# Reading a nanobody's interface with an M67 family peptidase

The surface this nanobody covers combines a largely hydrophobic helix face with neighbouring strands and loops, bordered by charged side chains. It belongs to an M67 family peptidase from Chloroflexota, and the sequence may represent just one domain.

Target: MRCLGCSDLDAMSVVFRLRKKHWQQMRADAAHKAPEEACGLVAGLEGTSTKVYAVENSLHSPVKFRMDAQQQVDAFLKIEKKGWELAAIYHSHPNGPETPSITDIAEAAYPDVIHLIWSGLNGEWQCRGFIIRQGAFVEIGLEVLDQE

Starting nanobody: QVQLQESGGGLVQPGGSLRLSCAASGFTIRLYGTGWFRQAPGKEREFVAASMKIAGYTNYADSVKGRFTISTDNAKNTVYLQMNSLNSGDTAVYYCAATANIIVALGRAESYSYWGQGTQVTVSS

Folding the sequences together gives this model.
């Protein structure tokens, strides 16, 4: 029995759909930038990713990130021109944790923007998605689309 | 050169309204997080309102919710603060601020890199 209509609508179980090429782009960026934190923006439309914009971490730090201001602004302009939305931001934790850090939670300003965390623990890269609100976080589902 | 320039302050009677303007130059304001802060004499600077257009985000301090509205005119590259139902507790210098850093808490003054000079709002007793 699957109760999609009775509890999912009320609880609003969030699932973000990532095209496989976008998932691979983020993983490659995280792996390439390690041990520094990688970061970037994910544009989307109707709950599905449309483009990944990797941006420089201006701190060049393994434990903190700050997106390069000009690259971030340039990406926003491109997203706006395409009629897309900012669906997610991503960054990496090469040495963990696999969830938002205390800093990530304290600095989150956008309760409706998805936070994608790439972690490289145990020698493998994995991605988990979160909504961060009011000093807490809730994990959401990620669906990697095999086509396109 | 990034610059923010506030205007529209002045003297107003209790219950009155004012609209503050913050004209931006050297950057496209709709692509930045923006905020309004205020500081009364002898008090700490406090958060009033913030928005980030690309993220669909707007927030207000509890003391101004329902009375103040932040908005943007993209053609004029200007952010507004519409202030209605003003009372003596709203008397302060109002500051406009902006940041390119999308991941910061917009209710904190420390999150902003660019600030205007301030405009005085005085609500007469």
């Amino acid at each position: 029995m699957r109760c999609l209509g009775c509890s999912d609508l009320d609880a609003m179980s969030v699932v973000f759909r990532l095209r496989k090429k976008h998932w691979q782009q983020m993983r490659a960026d995280a792996a390439h930038k390690a041990p520094e934190e990688a970061c970037g923006l994910v544009a989307g439309l109707e709950g599905t990713s449309t483009k990944v914009y990797a941006v420089e971490n201006s701190l060049h730090s393994p434990v903190k990130f700050r997106m390069d201001a000009q690259q971030q602004v340039d990406a926003f302009l491109k997203i706006e021109k395409k009629g897309w939305e900012l669906a997610a931001i991503y960054h990496s934790h090469p040495n963990g944790p696999e969830t938002p850090s205390i800093t990530d939670i304290a600095e989150a300003a956008y309760p409706d923007v998805i936070h994608l965390i790439w972690s490289g623990l145990n020698g493998e890269w994995q991605c988990r998605g979160f909504i961060i609100r009011q000093g807490a976080f809730v994990e959401i589902g990620l669906e990697v689309l095999d086509q396109e | 050169q990034v610059q923010l320039q506030e205007s529209g302050g002045g003297l107003v009677q209790p219950g009155g309204s004012l609209r503050l303007s913050c004209a931006a130059s050297g950057f496209t304001i709709r692509l930045y997080g923006t905020g309004w802060f205020r500081q009364a004499p002898g008090k700490e600077r406090e958060f009033v309102a913030a928005s980030m257009k690309i993220a669909g985000y707007t927030n207000y301090a509890d003391s101004v919710k329902g009375r103040f509205t932040i908005s943007t005119d993209n053609a004029k590259n200007t952010v507004y603060l519409q202030m209605n139902s003003l009372n003596s507790g709203d008397t302060a210098v109002y500051y406009c601020a902006a940041t390119a850093n999308i991941i910061v808490a917009l209710g904190r003054a420390e999150s902003y890199s660019y600030w205007g000079q301030g405009t005085q709002v005085t609500v007469s007793s």

Numbering runs sequentially along each chain, not by an antibody scheme. Nothing here is measured in a lab: every structure and outcome is a computer prediction.

At the start, the binder's CDR1 lies along the target helix carrying V73, F76, L77 and E80. CDR2 meets target F76 and Y110, while CDR3 reaches target F65, Q72, I89, E107 and Y110. Each step makes substitutions in the template, the best design so far.

## Step 1: N101D

What does an acid in place of an amide do in CDR3?

Result: N101D is expected to help, and it enters the template. Binder N101 only grazes target R66 and Q72, whereas D101 rests against R66 and forms a salt bridge. The two side chains are similar in size, so the new charge pairing probably explains the gain.

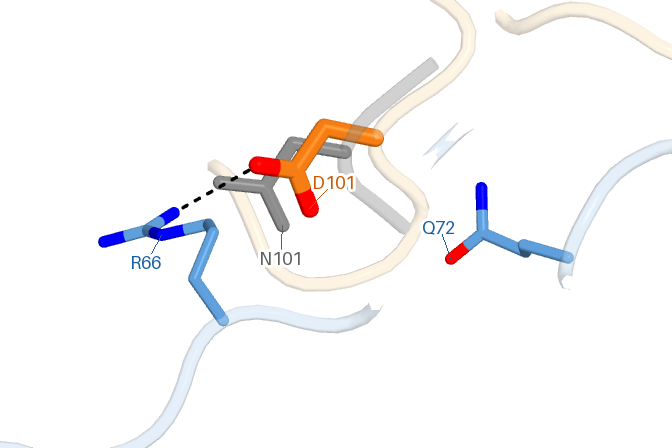
N101D beside target R66 and Q72, with the old side chain gray, the new one orange and target residues blue. Only one of the repeated predictions is pictured each time, with dashes for its possible hydrogen bonds; some don't hold up in repeat predictions, and the text doesn't count them.

## Step 2: G56R

What happens when a CDR2 glycine becomes arginine?

Result: The design scores far above the template and replaces it. Binder G56 has no lasting contact. R56 forms a salt bridge with target E85, lies against D112, and hydrogen bonds to the backbones of L86 and D112. Binder I54 also gains target L86, and binder V104 gains a backbone hydrogen bond with target E107. A polar side chain reaching this unused patch plausibly steadies the wider interface.

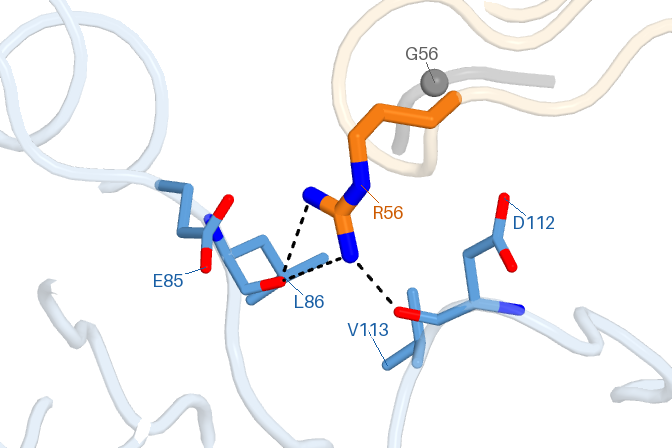
G56R with target E85, L86, D112 and V113.

## Step 3: Y32Q

Can glutamine stand in for a CDR1 tyrosine?

Result: Y32Q is predicted to be very harmful and is discarded. Binder Y32 rests on target V73, but with glutamine the model cannot place the nanobody reliably. A flexible amide is probably a poor replacement for a ring against this hydrophobic side chain.

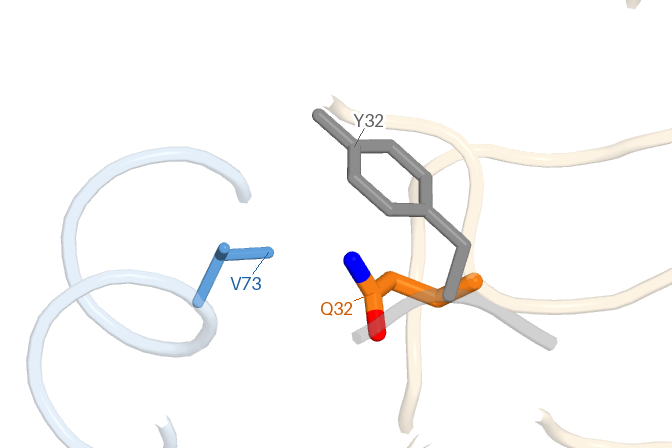
Y32Q with target V73.

## Step 4: V104L

How does a slightly longer hydrophobic side chain fare in CDR3?

Result: V104L is expected to hurt, so valine stays. Binder L104 touches target R66, but the backbone hydrogen bond to target E107 disappears. Valine branches close to the backbone and may hold the loop in the shape that bond needs.

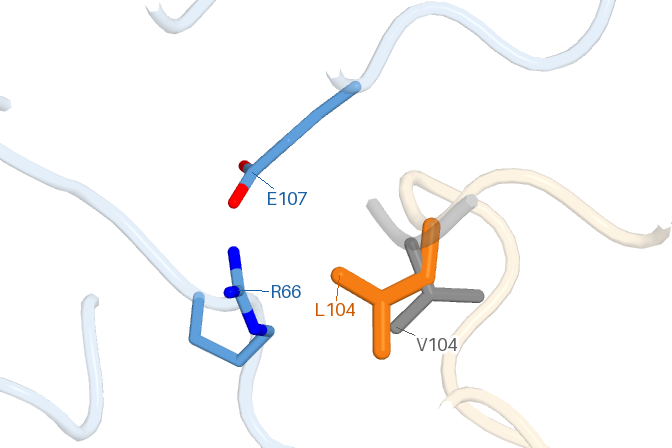
V104L with target R66 and E107.

## Step 5: Y32K

What about lysine at position 32 of CDR1?

Result: By the model, this variant is far less likely to bind, and Y32 remains. Where tyrosine covers target V73, lysine yields no dependable arrangement. Both polar replacements suggest that the ring matters, through its contact or by supporting the loop.

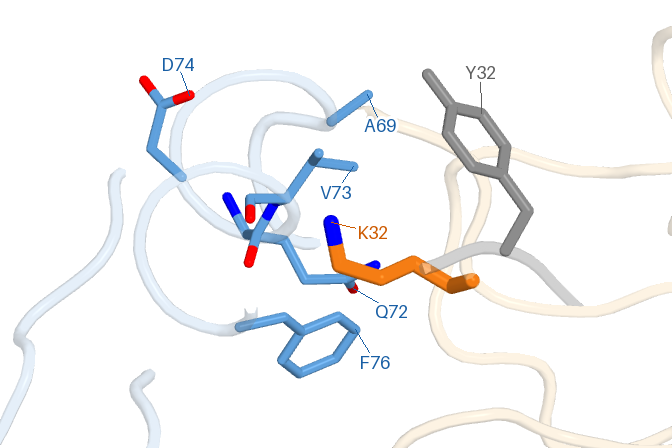
Y32K laid onto the earlier design's pose, with target A69, Q72, V73, D74 and F76.

## Step 6: M52K/Y57N/V104T

What follows from more polar residues at two CDR2 positions and one in CDR3?

Result: The trio scores far below the template and is dropped. In the template, binder M52 and Y57 lean on target Y110, Y57 also meets P111, and V104 bonds to the E107 backbone. The variant has no trustworthy pose. Lost hydrophobic cover is a possible cause, but no single substitution can be blamed.

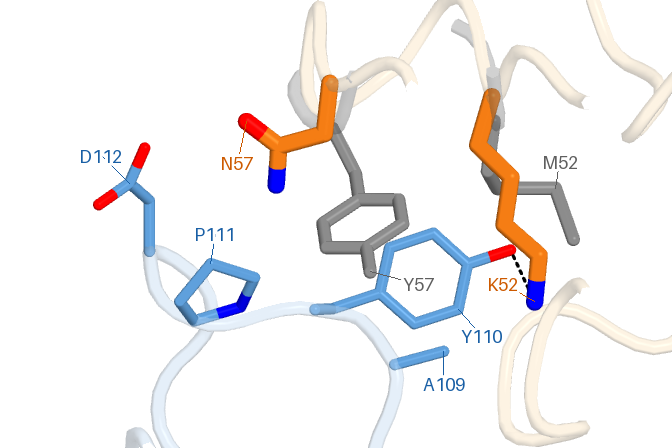
Y57N and M52K with target A109, Y110, P111 and D112.

## Step 7: R56G/D101N/A105L

What if positions 56 and 101 revert while a CDR3 alanine becomes leucine?

Result: The combination is predicted to be very harmful, and the template stands. The reversions remove the side chains that pair with target E85 and R66, and the complex becomes uncertain. Binder A105 only brushes target A106 and E107. Still, this variant is simply the starting design plus A105L, which hints that leucine fits poorly there.

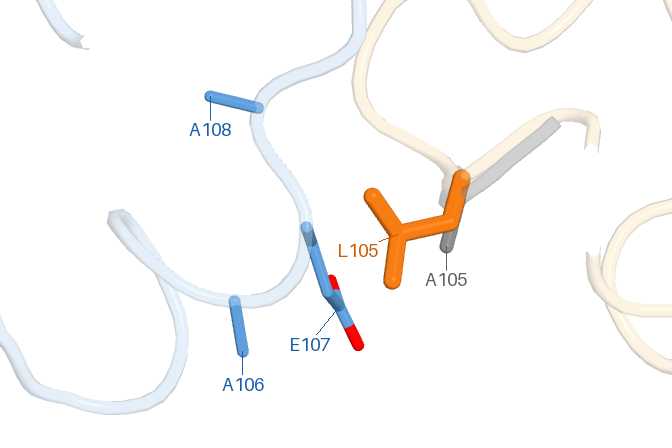
A105L with target A106, E107 and A108.

## Step 8: R30A/R56V/I102N

How does the design respond to one substitution in each CDR?

Result: These are expected to hurt badly, and none is kept. Binder R30 and R56 normally form salt bridges with target E80 and E85, while binder I102 nestles among target Q72, F76, I89 and Y110. No reliable pose emerges. Removing two charges and putting an amide in a hydrophobic hollow could each contribute.

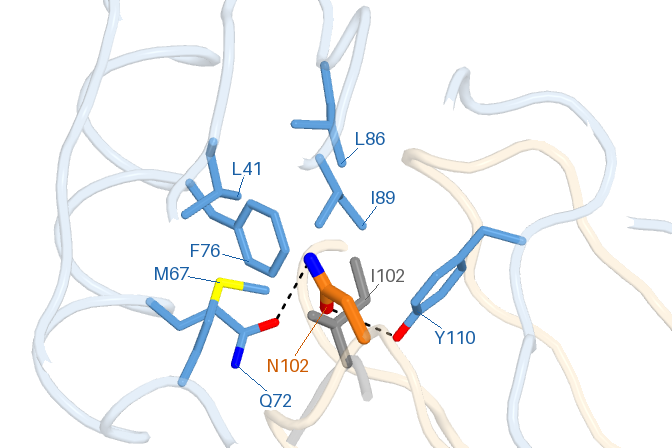
I102N with target L41, M67, Q72, F76, L86, I89 and Y110.

## Step 9: A55L

What does leucine do in place of a CDR2 alanine?

Result: A55L scores below the template and is set aside. Leucine keeps alanine's contact with target Y110 and adds V113, and the binder's V104 gains a backbone hydrogen bond to Y110. However, binder L31, M52 and Y57 lose target V73, Y110 and P111, respectively. The extra bulk seems to displace other contacts.

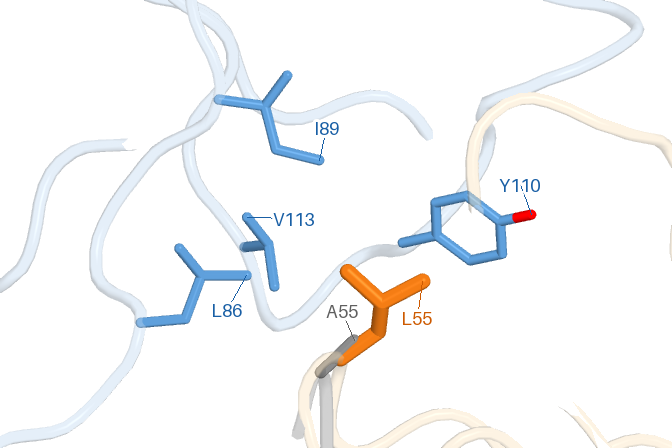
A55L with target L86, I89, Y110 and V113.

## Step 10: T28I/M52F/A105D

What comes of isoleucine in CDR1, phenylalanine in CDR2 and aspartate in CDR3?

Result: The model rates this design more likely to bind, so all three join the template. Binder position 28 has no stable contact either way, and position 105 still only skims target A106 and E107. Position 52 switches from target Y110 to F76. That pairing of aromatic rings could be useful, but its share of the gain is not isolated.

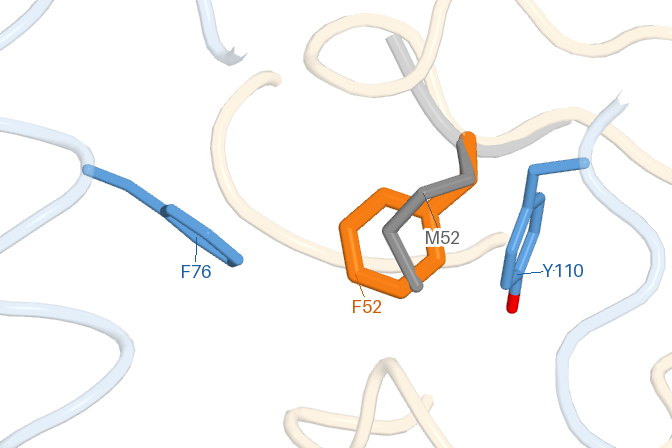
M52F with target F76 and Y110.

## Step 11: I54L

Does it matter which isomer occupies position 54 of CDR2?

Result: I54L is predicted to be strongly harmful, so isoleucine stays. Binder I54 touches target F76 and L86, whereas leucine keeps only F76. Binder F52 gains target Y110, but R56 stops resting on target D112 and I102 loses its backbone hydrogen bond to Y110. The branching pattern appears to matter for seating both loops.

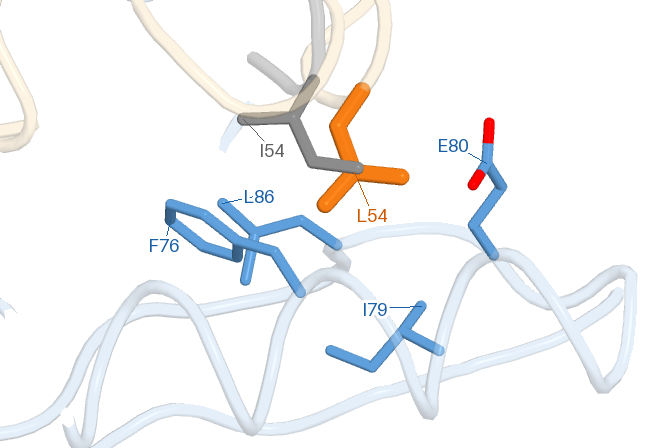
I54L with target F76, I79, E80 and L86.

## Step 12: A55V

How does valine compare with alanine at position 55 of CDR2?

Result: A55V is expected to hurt and is not adopted. Like leucine, valine adds target V113 to the Y110 contact. Meanwhile binder Y57 loses target P111, and binder I102 and L106 no longer pack against Y110. Both enlargements suggest that there is little room here.

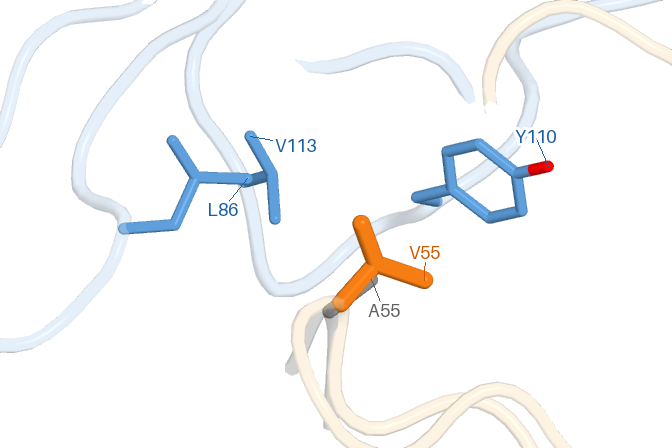
A55V with target L86, Y110 and V113.

## Step 13: Y57N

What does this CDR2 substitution do on its own?

Result: It scores below the template, which keeps Y57. Asparagine still touches target Y110 and P111, and binder A100 gains target A69. Yet binder I54 loses target L86, and binder A55 and L106 lose Y110. The broad ring may brace its neighbours in a way a small amide cannot.

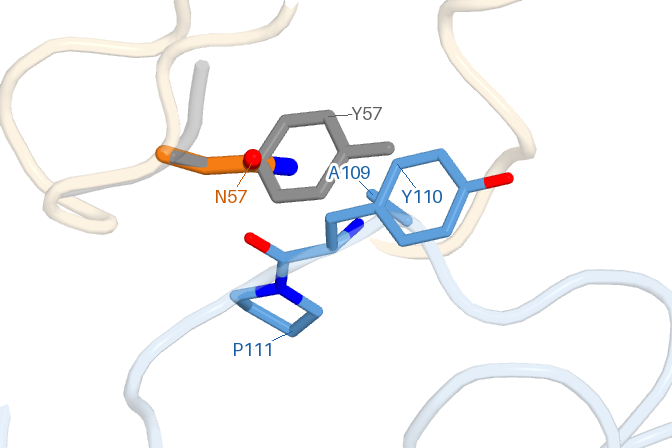
Y57N with target A109, Y110 and P111.

## Step 14: F52W

What does a larger ring do at position 52 of CDR2?

Result: F52W is predicted to be harmless but no real improvement, so F52 remains. Both rings lie against target F76. The position apparently has room for tryptophan without offering it a further partner.

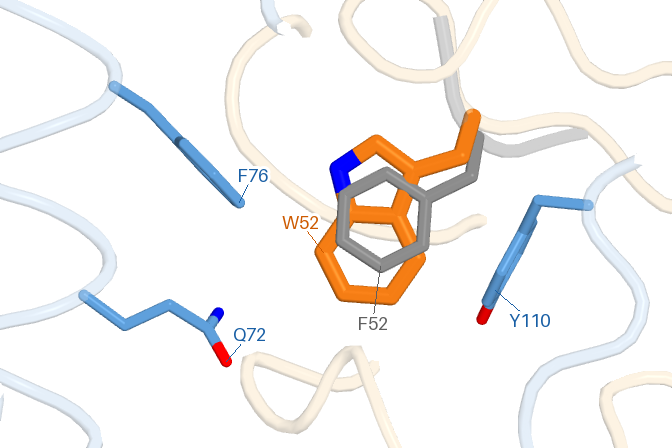
F52W with target Q72, F76 and Y110.

## Step 15: V104R

How does arginine fare at position 104 of CDR3?

Result: This variant is less likely to bind, by the model, and V104 stays. Arginine loses the backbone hydrogen bond to target E107 and brings a positive charge near target R66. Binder F52, Y57 and A100 gain target Y110, A109 and A69, respectively, without making up the difference. Repulsion may contribute, but uncharged leucine also loses the bond, which points to loop shape.

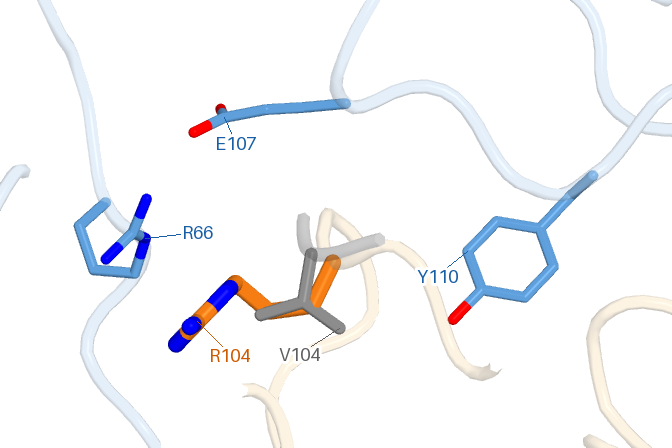
V104R with target R66, E107 and Y110.

## Step 16: R30F/I54T/R56L

What if arginines in CDR1 and CDR2 turn hydrophobic while position 54 turns polar?

Result: The set is expected to hurt greatly and is discarded. It removes the charges facing target E80 and E85 and shrinks the side chain against target F76 and L86. The model finds no convincing placement, and the three effects cannot be separated.

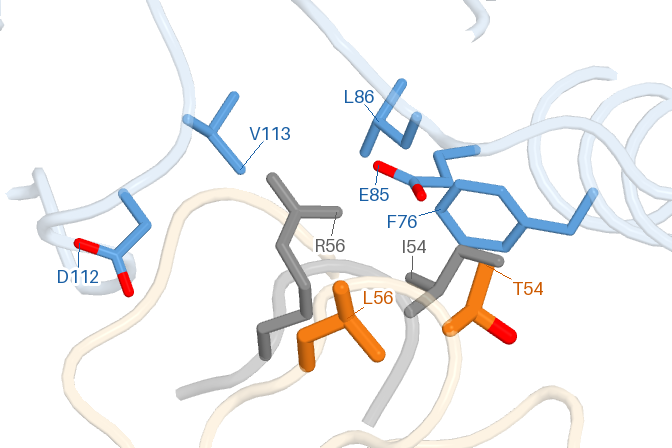
R56L and I54T with target F76, E85, L86, D112 and V113.

## Step 17: R56N

What happens with a shorter, neutral side chain at position 56 of CDR2?

Result: R56N scores about level with the template, which retains arginine. Asparagine gives up the salt bridge to target E85 and the bond to the L86 backbone, but still touches and hydrogen bonds to D112. Binder I103 also gains target M67. This suggests that engaging D112 matters more than carrying a charge.

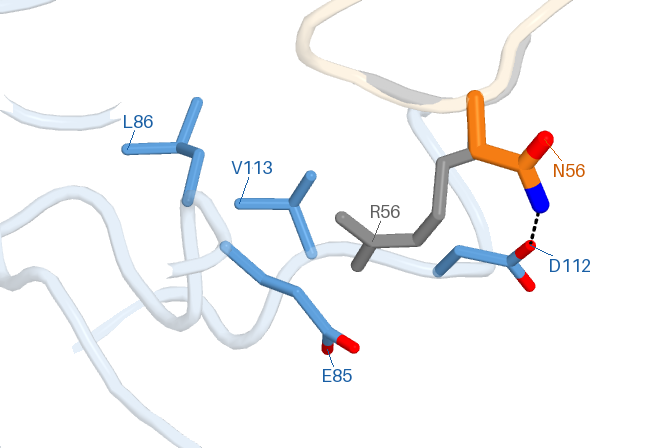
R56N with target E85, L86, D112 and V113.

## What this target wants

The best design comes from step 10 and carries T28I/M52F/G56R/N101D/A105D. It scores far above the start, with a confidently predicted interface.

Final nanobody: QVQLQESGGGLVQPGGSLRLSCAASGFIIRLYGTGWFRQAPGKEREFVAASFKIARYTNYADSVKGRFTISTDNAKNTVYLQMNSLNSGDTAVYYCAATADIIVDLGRAESYSYWGQGTQVTVSS

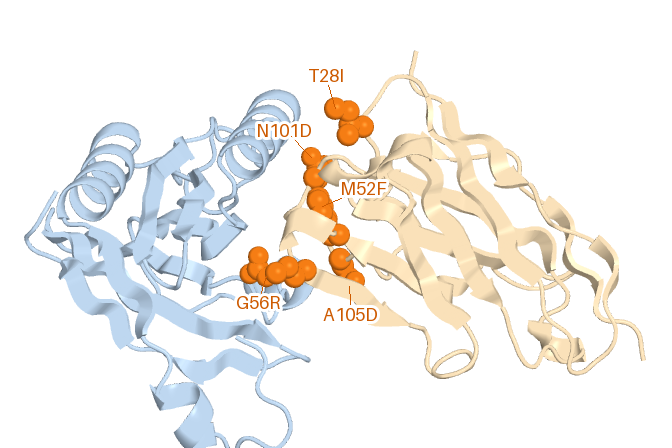
The final complex, with the target pale blue, the binder pale orange and side chains that differ from the start as orange spheres.

The predictions favor a closely fitted hydrophobic centre: binder Y32 on target V73, I54 against F76 and L86, Y57 over Y110 and P111, and phenylalanine or tryptophan at 52 facing F76. Binder L31, I102, I103 and L106 complete that centre, though none is tested alone.

Around it, they favor aspartate at binder position 101 opposite target R66, and a hydrogen bond donor at 56, arginine or asparagine, reaching target D112. Binder R30 pairs with target E80, although its own contribution is unresolved. Valine at 104 best preserves the backbone bond to target E107.

The changes predicted to weaken binding are polar replacements for the rings at binder positions 32 and 57, leucine at 54, anything bulkier than alanine so far tried at 55, and longer side chains at 104. An added contact can cost more than it brings when neighbouring residues lose theirs.